User: A lysine sits among the leucines of a helix, beside the exposed strands of molybdopterin-guanine dinucleotide biosynthesis protein B from Eubacteriales. That site is the target for an 80-residue minibinder.

Target sequence: MKVFSVFGVSNSGKTTTAEAVIAELRRRGYTVGSVKDIHFEAFAIDTEGADTWRHREAGSGLVIARGLYETDVMYPFRVPLEKLLLLYDQDFVVLEGANNFLGPAIITAHTEEEIDQRMRDTVFAVAGRISEKRKEYQGLPIFDGRKHVTELVDLIIETVPEWTGQKEWLEQVI

Starting binder: QELPFQNERFDDPDAPRAPVFFLDGGGFTRGRFRADSPELAAQIAAVLVRFLERFSPPDAEAARQDAEDARLFRELLRRR

How do they meet?

Model: All structures and binding outcomes here are computational predictions, with nothing measured. Two binder strands pair with target strands, around K36–I38 and Y69–F77. The binder's helices lie against that lysine, target K83, and nearby L86 and L87.

User: What affinity change is expected from F51→Y?

Model: A large predicted decrease. F51, in the binder's first helix, rests against target K83, L86 and L87. A hydroxyl may suit that greasy patch poorly, but the variant has no reliable pose to confirm it.

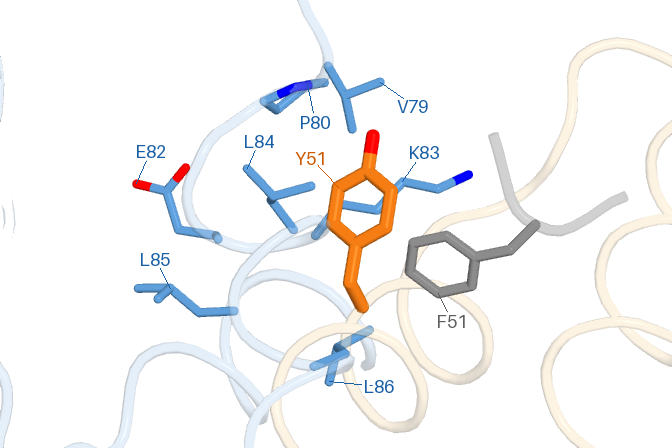
F51→Y overlaid on the earlier pose near target K83 and L86, with the old side chain gray, the new orange and target residues blue. Only one of the repeated predictions is pictured each time, with dashes for its possible hydrogen bonds; some don't hold up in repeat predictions, and the text doesn't count them.

User: Does F22→W strengthen or weaken the complex?

Model: It strengthens it in the model and becomes the working design. On the first strand, phenylalanine packs against target K36 and I38, whereas tryptophan only grazes them. Binder F10 gains contact with target E70, so the benefit may be indirect.

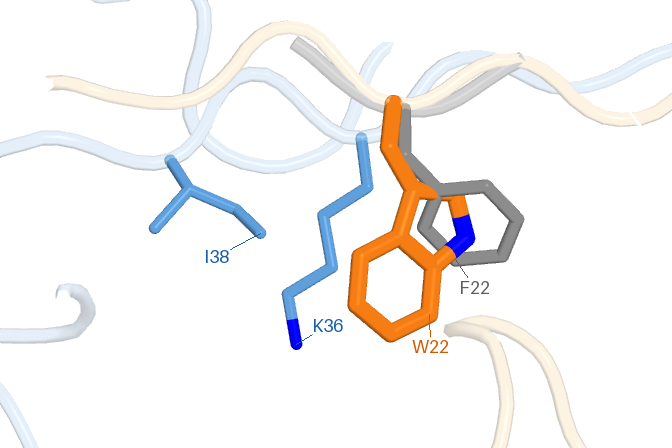
F22→W beside target K36 and I38.

User: How does Q1→M/A18→V/F55→A stack up against the working design?

Model: Ahead in predicted binding, so all three mutations carry forward. Among these loop residues, M1 makes no steady contact, V18 meets target Q90 as alanine does, and A55 brushes target K83, where phenylalanine has no stable partner. The pose shifts, adding N-terminal contacts: binder F5 with target I38, F10 with G67, and a salt bridge from E8 to K36. No single mutation can take the credit.

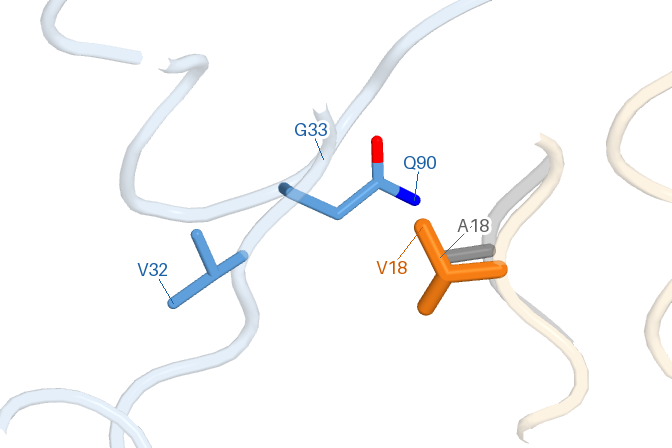
A18→V near target V32, G33 and Q90.

User: Would R30→Y make binding worse or better?

Model: Much worse, by prediction. R30, on the second strand, forms a salt bridge with target D72. Tyrosine finds no steady partner, the binder moves, and those new N-terminal contacts disappear.

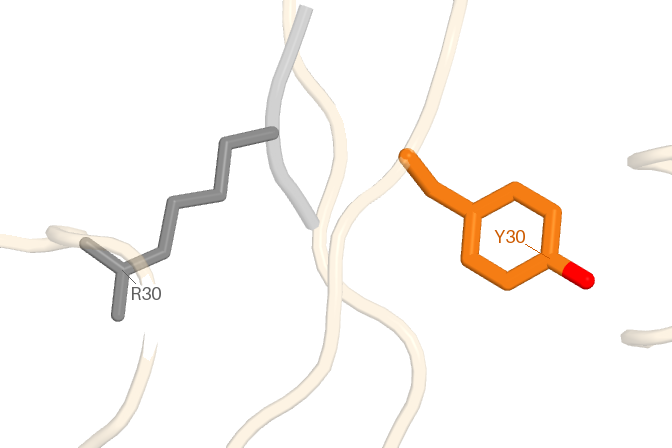
R30→Y with the old binder overlaid on the new pose and no target residue close enough to draw.

User: How would you classify the effect of F28→R?

Model: Computed binding is decreased. This second-strand ring lies against target R56, M74 and P76, and arginine keeps only P76. Binder R32 gains a salt bridge to target E70, but N-terminal contacts are lost. A broad nonpolar face seems to fit better here.

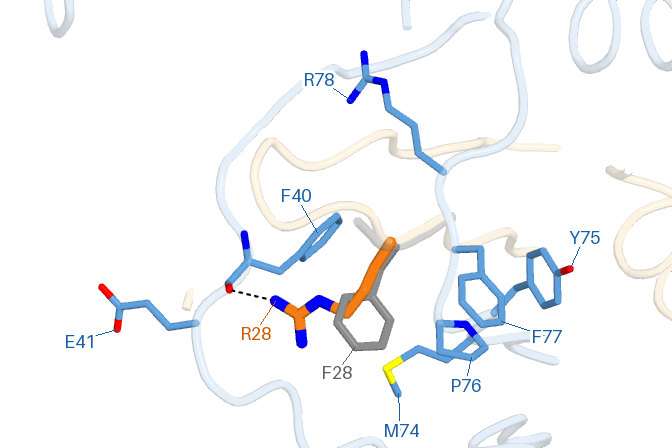
F28→R near target M74, Y75 and P76.

User: With R32→P, would the binder hold on more firmly?

Model: No, far less firmly in the prediction. R32 lies along target E70 and forms a salt bridge with D72. Proline only touches D72, and the pose moves. Besides removing the charge, it probably distorts the second strand.

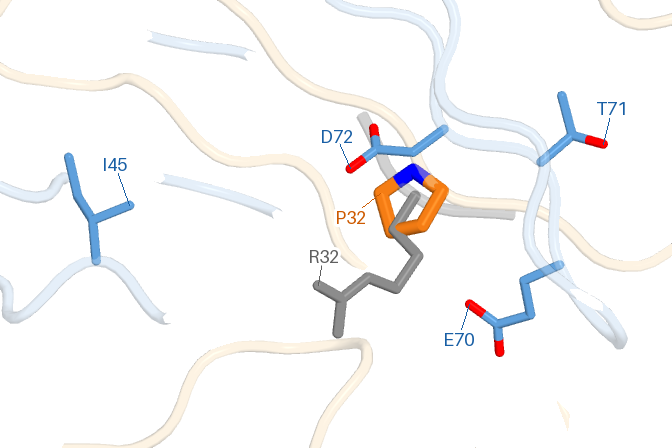
R32→P beside target E70, T71 and D72.

User: What should F21→I do to affinity?

Model: Lower it, according to the model. Both first-strand residues keep a backbone hydrogen bond to target K36 and contact L84, L87 and Y88. The contacts explain little, though the larger ring may fill this hollow better.

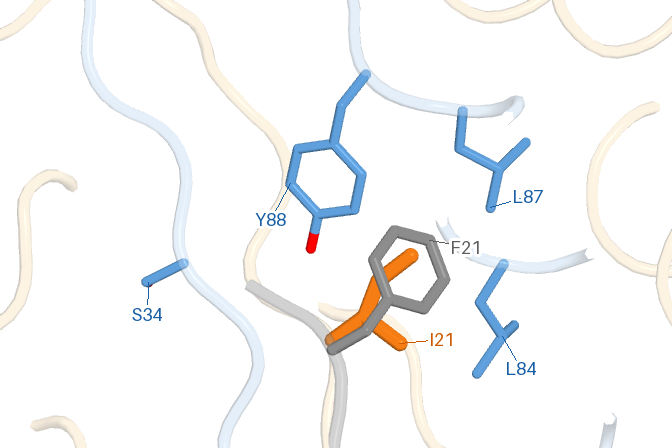
F21→I among target L84, L87 and Y88.

User: Is the complex stronger or weaker with L3→F/R30→Y/A41→S?

Model: It is predicted to be weaker. In a shifted pose, F3 reaches target D72 and S41 hydrogen-bonds to T71, improving on their predecessors' glancing contacts. However, Y30 trades the D72 salt bridge for contact with target M74, and binder F10 loses several partners. The drop is smaller than with R30→Y alone, so the other mutations may partly compensate.

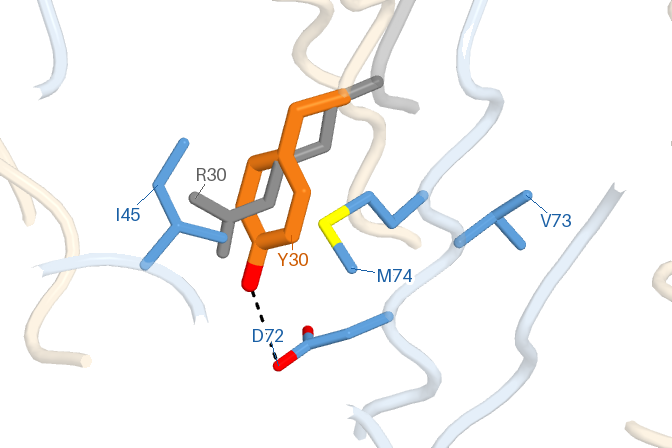
R30→Y near target I45, D72 and M74.

User: Where does P13→E stand against the working design?

Model: Far behind in computed binding. P13, in the N-terminal loop, sits against target Y69, while glutamate makes no lasting contact. The pose shifts and other loop contacts go, suggesting that proline's rigidity helps position this segment.

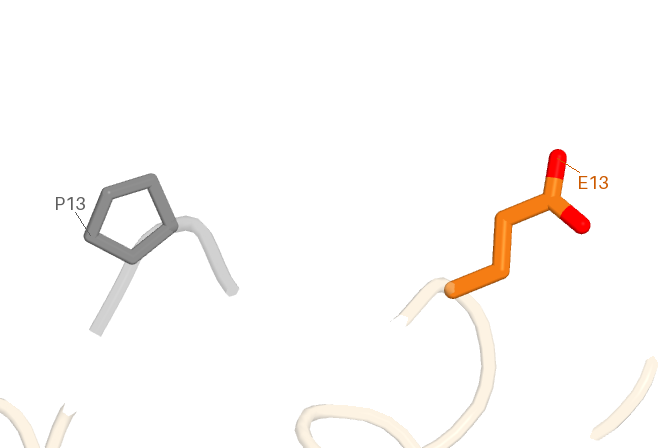
P13→E with the old binder overlaid on the new pose and no target residue near enough to show.

User: Is Q6→M/D11→E/R32→G better or worse for binding?

Model: Worse, as modelled. Binder D11 hydrogen-bonds to the backbone of target L68, Y69 and E70, and the longer glutamate loses all of that. G32 gives up the salt bridge to target D72, while position 6 stays marginal. Either loss could matter, and this step cannot separate them.

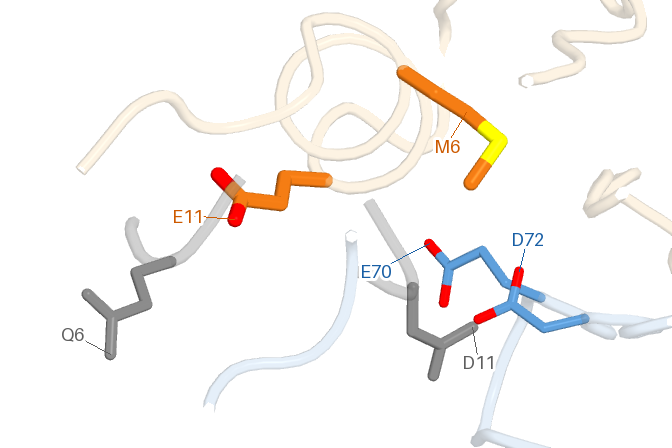
D11→E and Q6→M near target E70 and D72, with the old binder overlaid on the new pose.

User: Does L23→M leave binding increased, decreased or unchanged?

Model: Sharply decreased in the prediction. L23, on the first strand, nestles against target V35, D37, R78 and L84. Methionine preserves the backbone pairing but loses V35, and the binder shifts. Leucine's branched shape may be what fits.

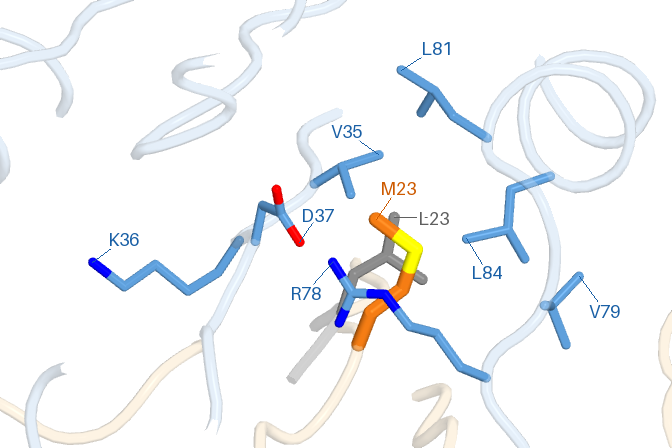
L23→M among target V35, D37, R78 and L84.

User: Would R54→H give a firmer hold?

Model: No, the expected hold is much looser. Binder R54, just past the first helix, hydrogen-bonds through its backbone to target K83. Histidine could in principle do the same, and the variant yields no trustworthy pose, so the cause is unclear.

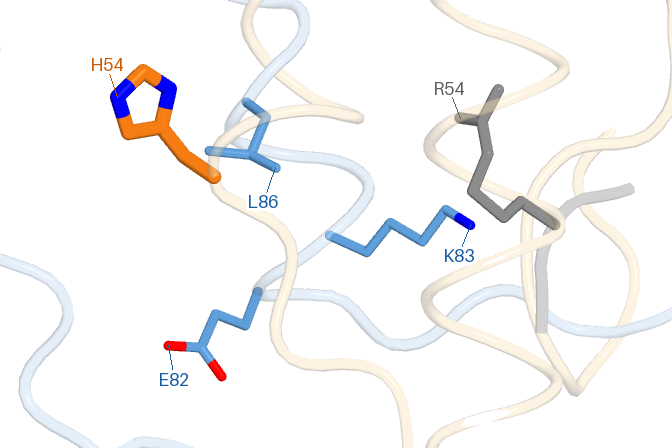
R54→H overlaid on the earlier pose near target E82, K83 and L86.

User: How is affinity expected to change with binder R78→K?

Model: The model expects a decrease. Both residues form a salt bridge from the second helix to target D89, so charge alone does not explain it. Distant contacts of binder E8 and F10 are lost, with no obvious link.

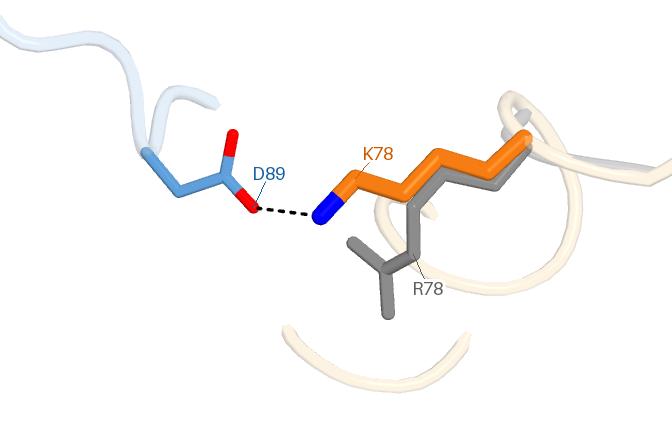
R78→K facing target D89.

User: Does F21→N/R32→E/S56→D strengthen the complex or weaken it?

Model: It greatly weakens the modelled complex. N21 keeps only target L84, losing L87, Y88 and the backbone bond to K36. E32 replaces a salt bridge with a negative charge beside target E70 and D72, and D56 loosens serine's contact with P80. Lost packing and repulsion plausibly both contribute.

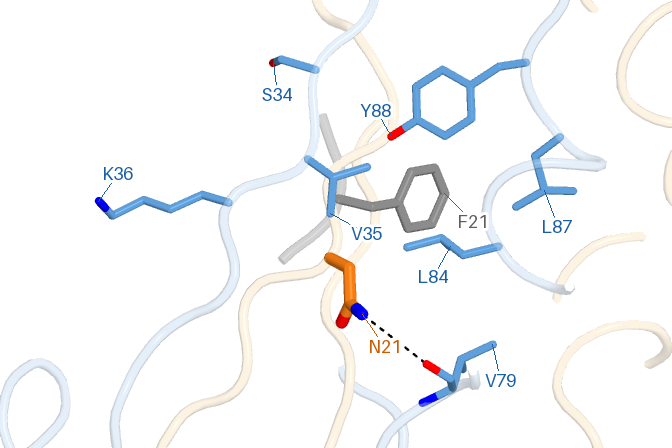
F21→N near target K36, L84, L87 and Y88.

User: How does F28→S/F51→Q/E53→I compare with the working design?

Model: It falls well behind on predicted binding, with no dependable pose. Polar residues replace the rings that meet target M74 and P76, and L86 and L87, while isoleucine replaces a glutamate lying against Y75. Losing the rings is a plausible cause, though no mutation is isolated.

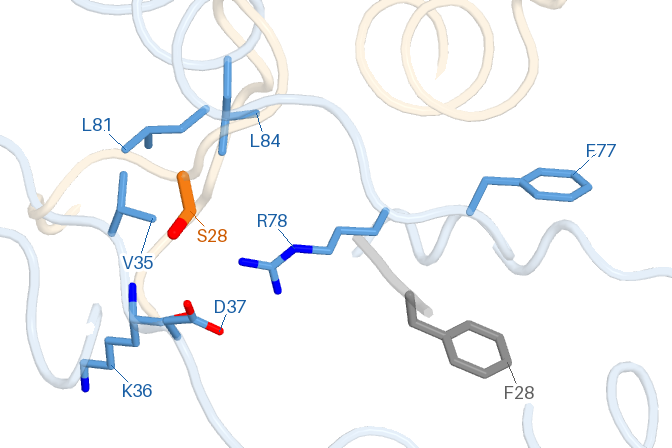
F28→S overlaid on the earlier pose near target F77, R78 and L84.

User: Would R30→M help or hurt binding?

Model: It is predicted to hurt badly. Methionine contacts target F43 and M74, but the D72 salt bridge goes, and N-terminal contacts vanish as the pose moves. As with tyrosine, nonpolar contact seems a poor substitute for the charge pair.

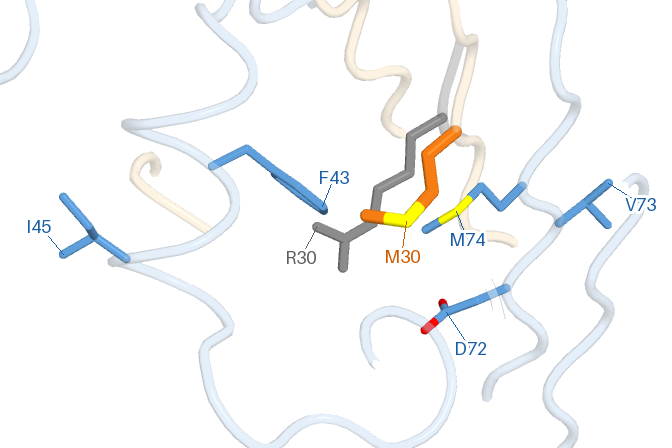
R30→M near target F43, D72 and M74.

User: Which way does L23→G move binding?

Model: Steeply down, in the model. Glycine retains the backbone bonds to target K36 and I38 but loses all of leucine's packing, and the pose shifts. Strand pairing alone appears insufficient.

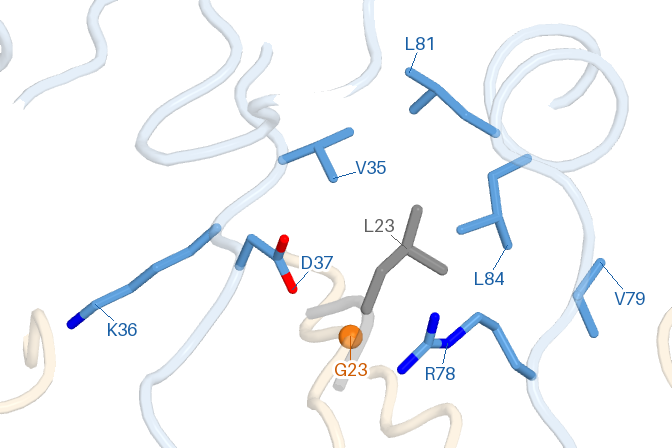
L23→G near target V35, K36 and L84.

User: Which design is best overall, and what does this target want?

Model: The best carries Q1→M/A18→V/F22→W/F55→A. Its predicted binding is far better than the start's, with a confidently modelled interface.

Final binder: MELPFQNERFDDPDAPRVPVFWLDGGGFTRGRFRADSPELAAQIAAVLVRFLERASPPDAEAARQDAEDARLFRELLRRR

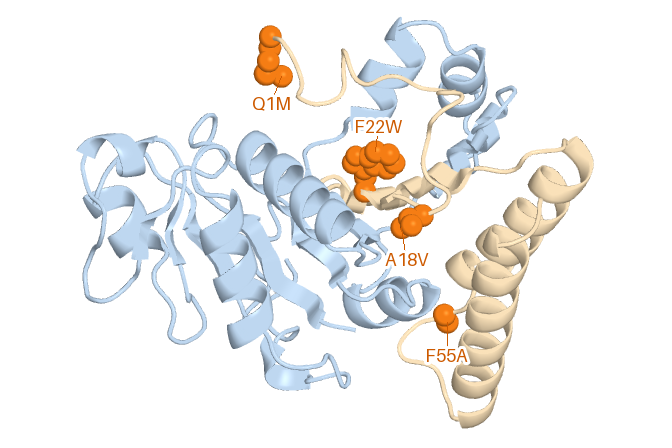
The whole final complex, with the target pale blue, the binder pale orange and changed side chains as orange spheres.

The predictions favor two paired strands backed by closely fitting nonpolar side chains: binder F21 against target L84, L87 and Y88, L23 against V35 and L84, F28 against M74 and P76, and F51 against L86 and L87. Tryptophan is preferred to phenylalanine at binder position 22.

They also favor binder arginines at 30 and 32 facing target D72, at 78 facing D89, and, for unclear reasons, at 54. The N-terminal loop does best lying against the target, with binder P13 on target Y69 and, less certainly, the short acid D11 bonding to the neighboring backbone.

The changes to avoid, on these predictions, are polar or smaller residues at the nonpolar anchors, proline in the second strand, and lost positive charge near target D72. Even conservative swaps at binder positions 23, 51 and 78 are expected to cost affinity.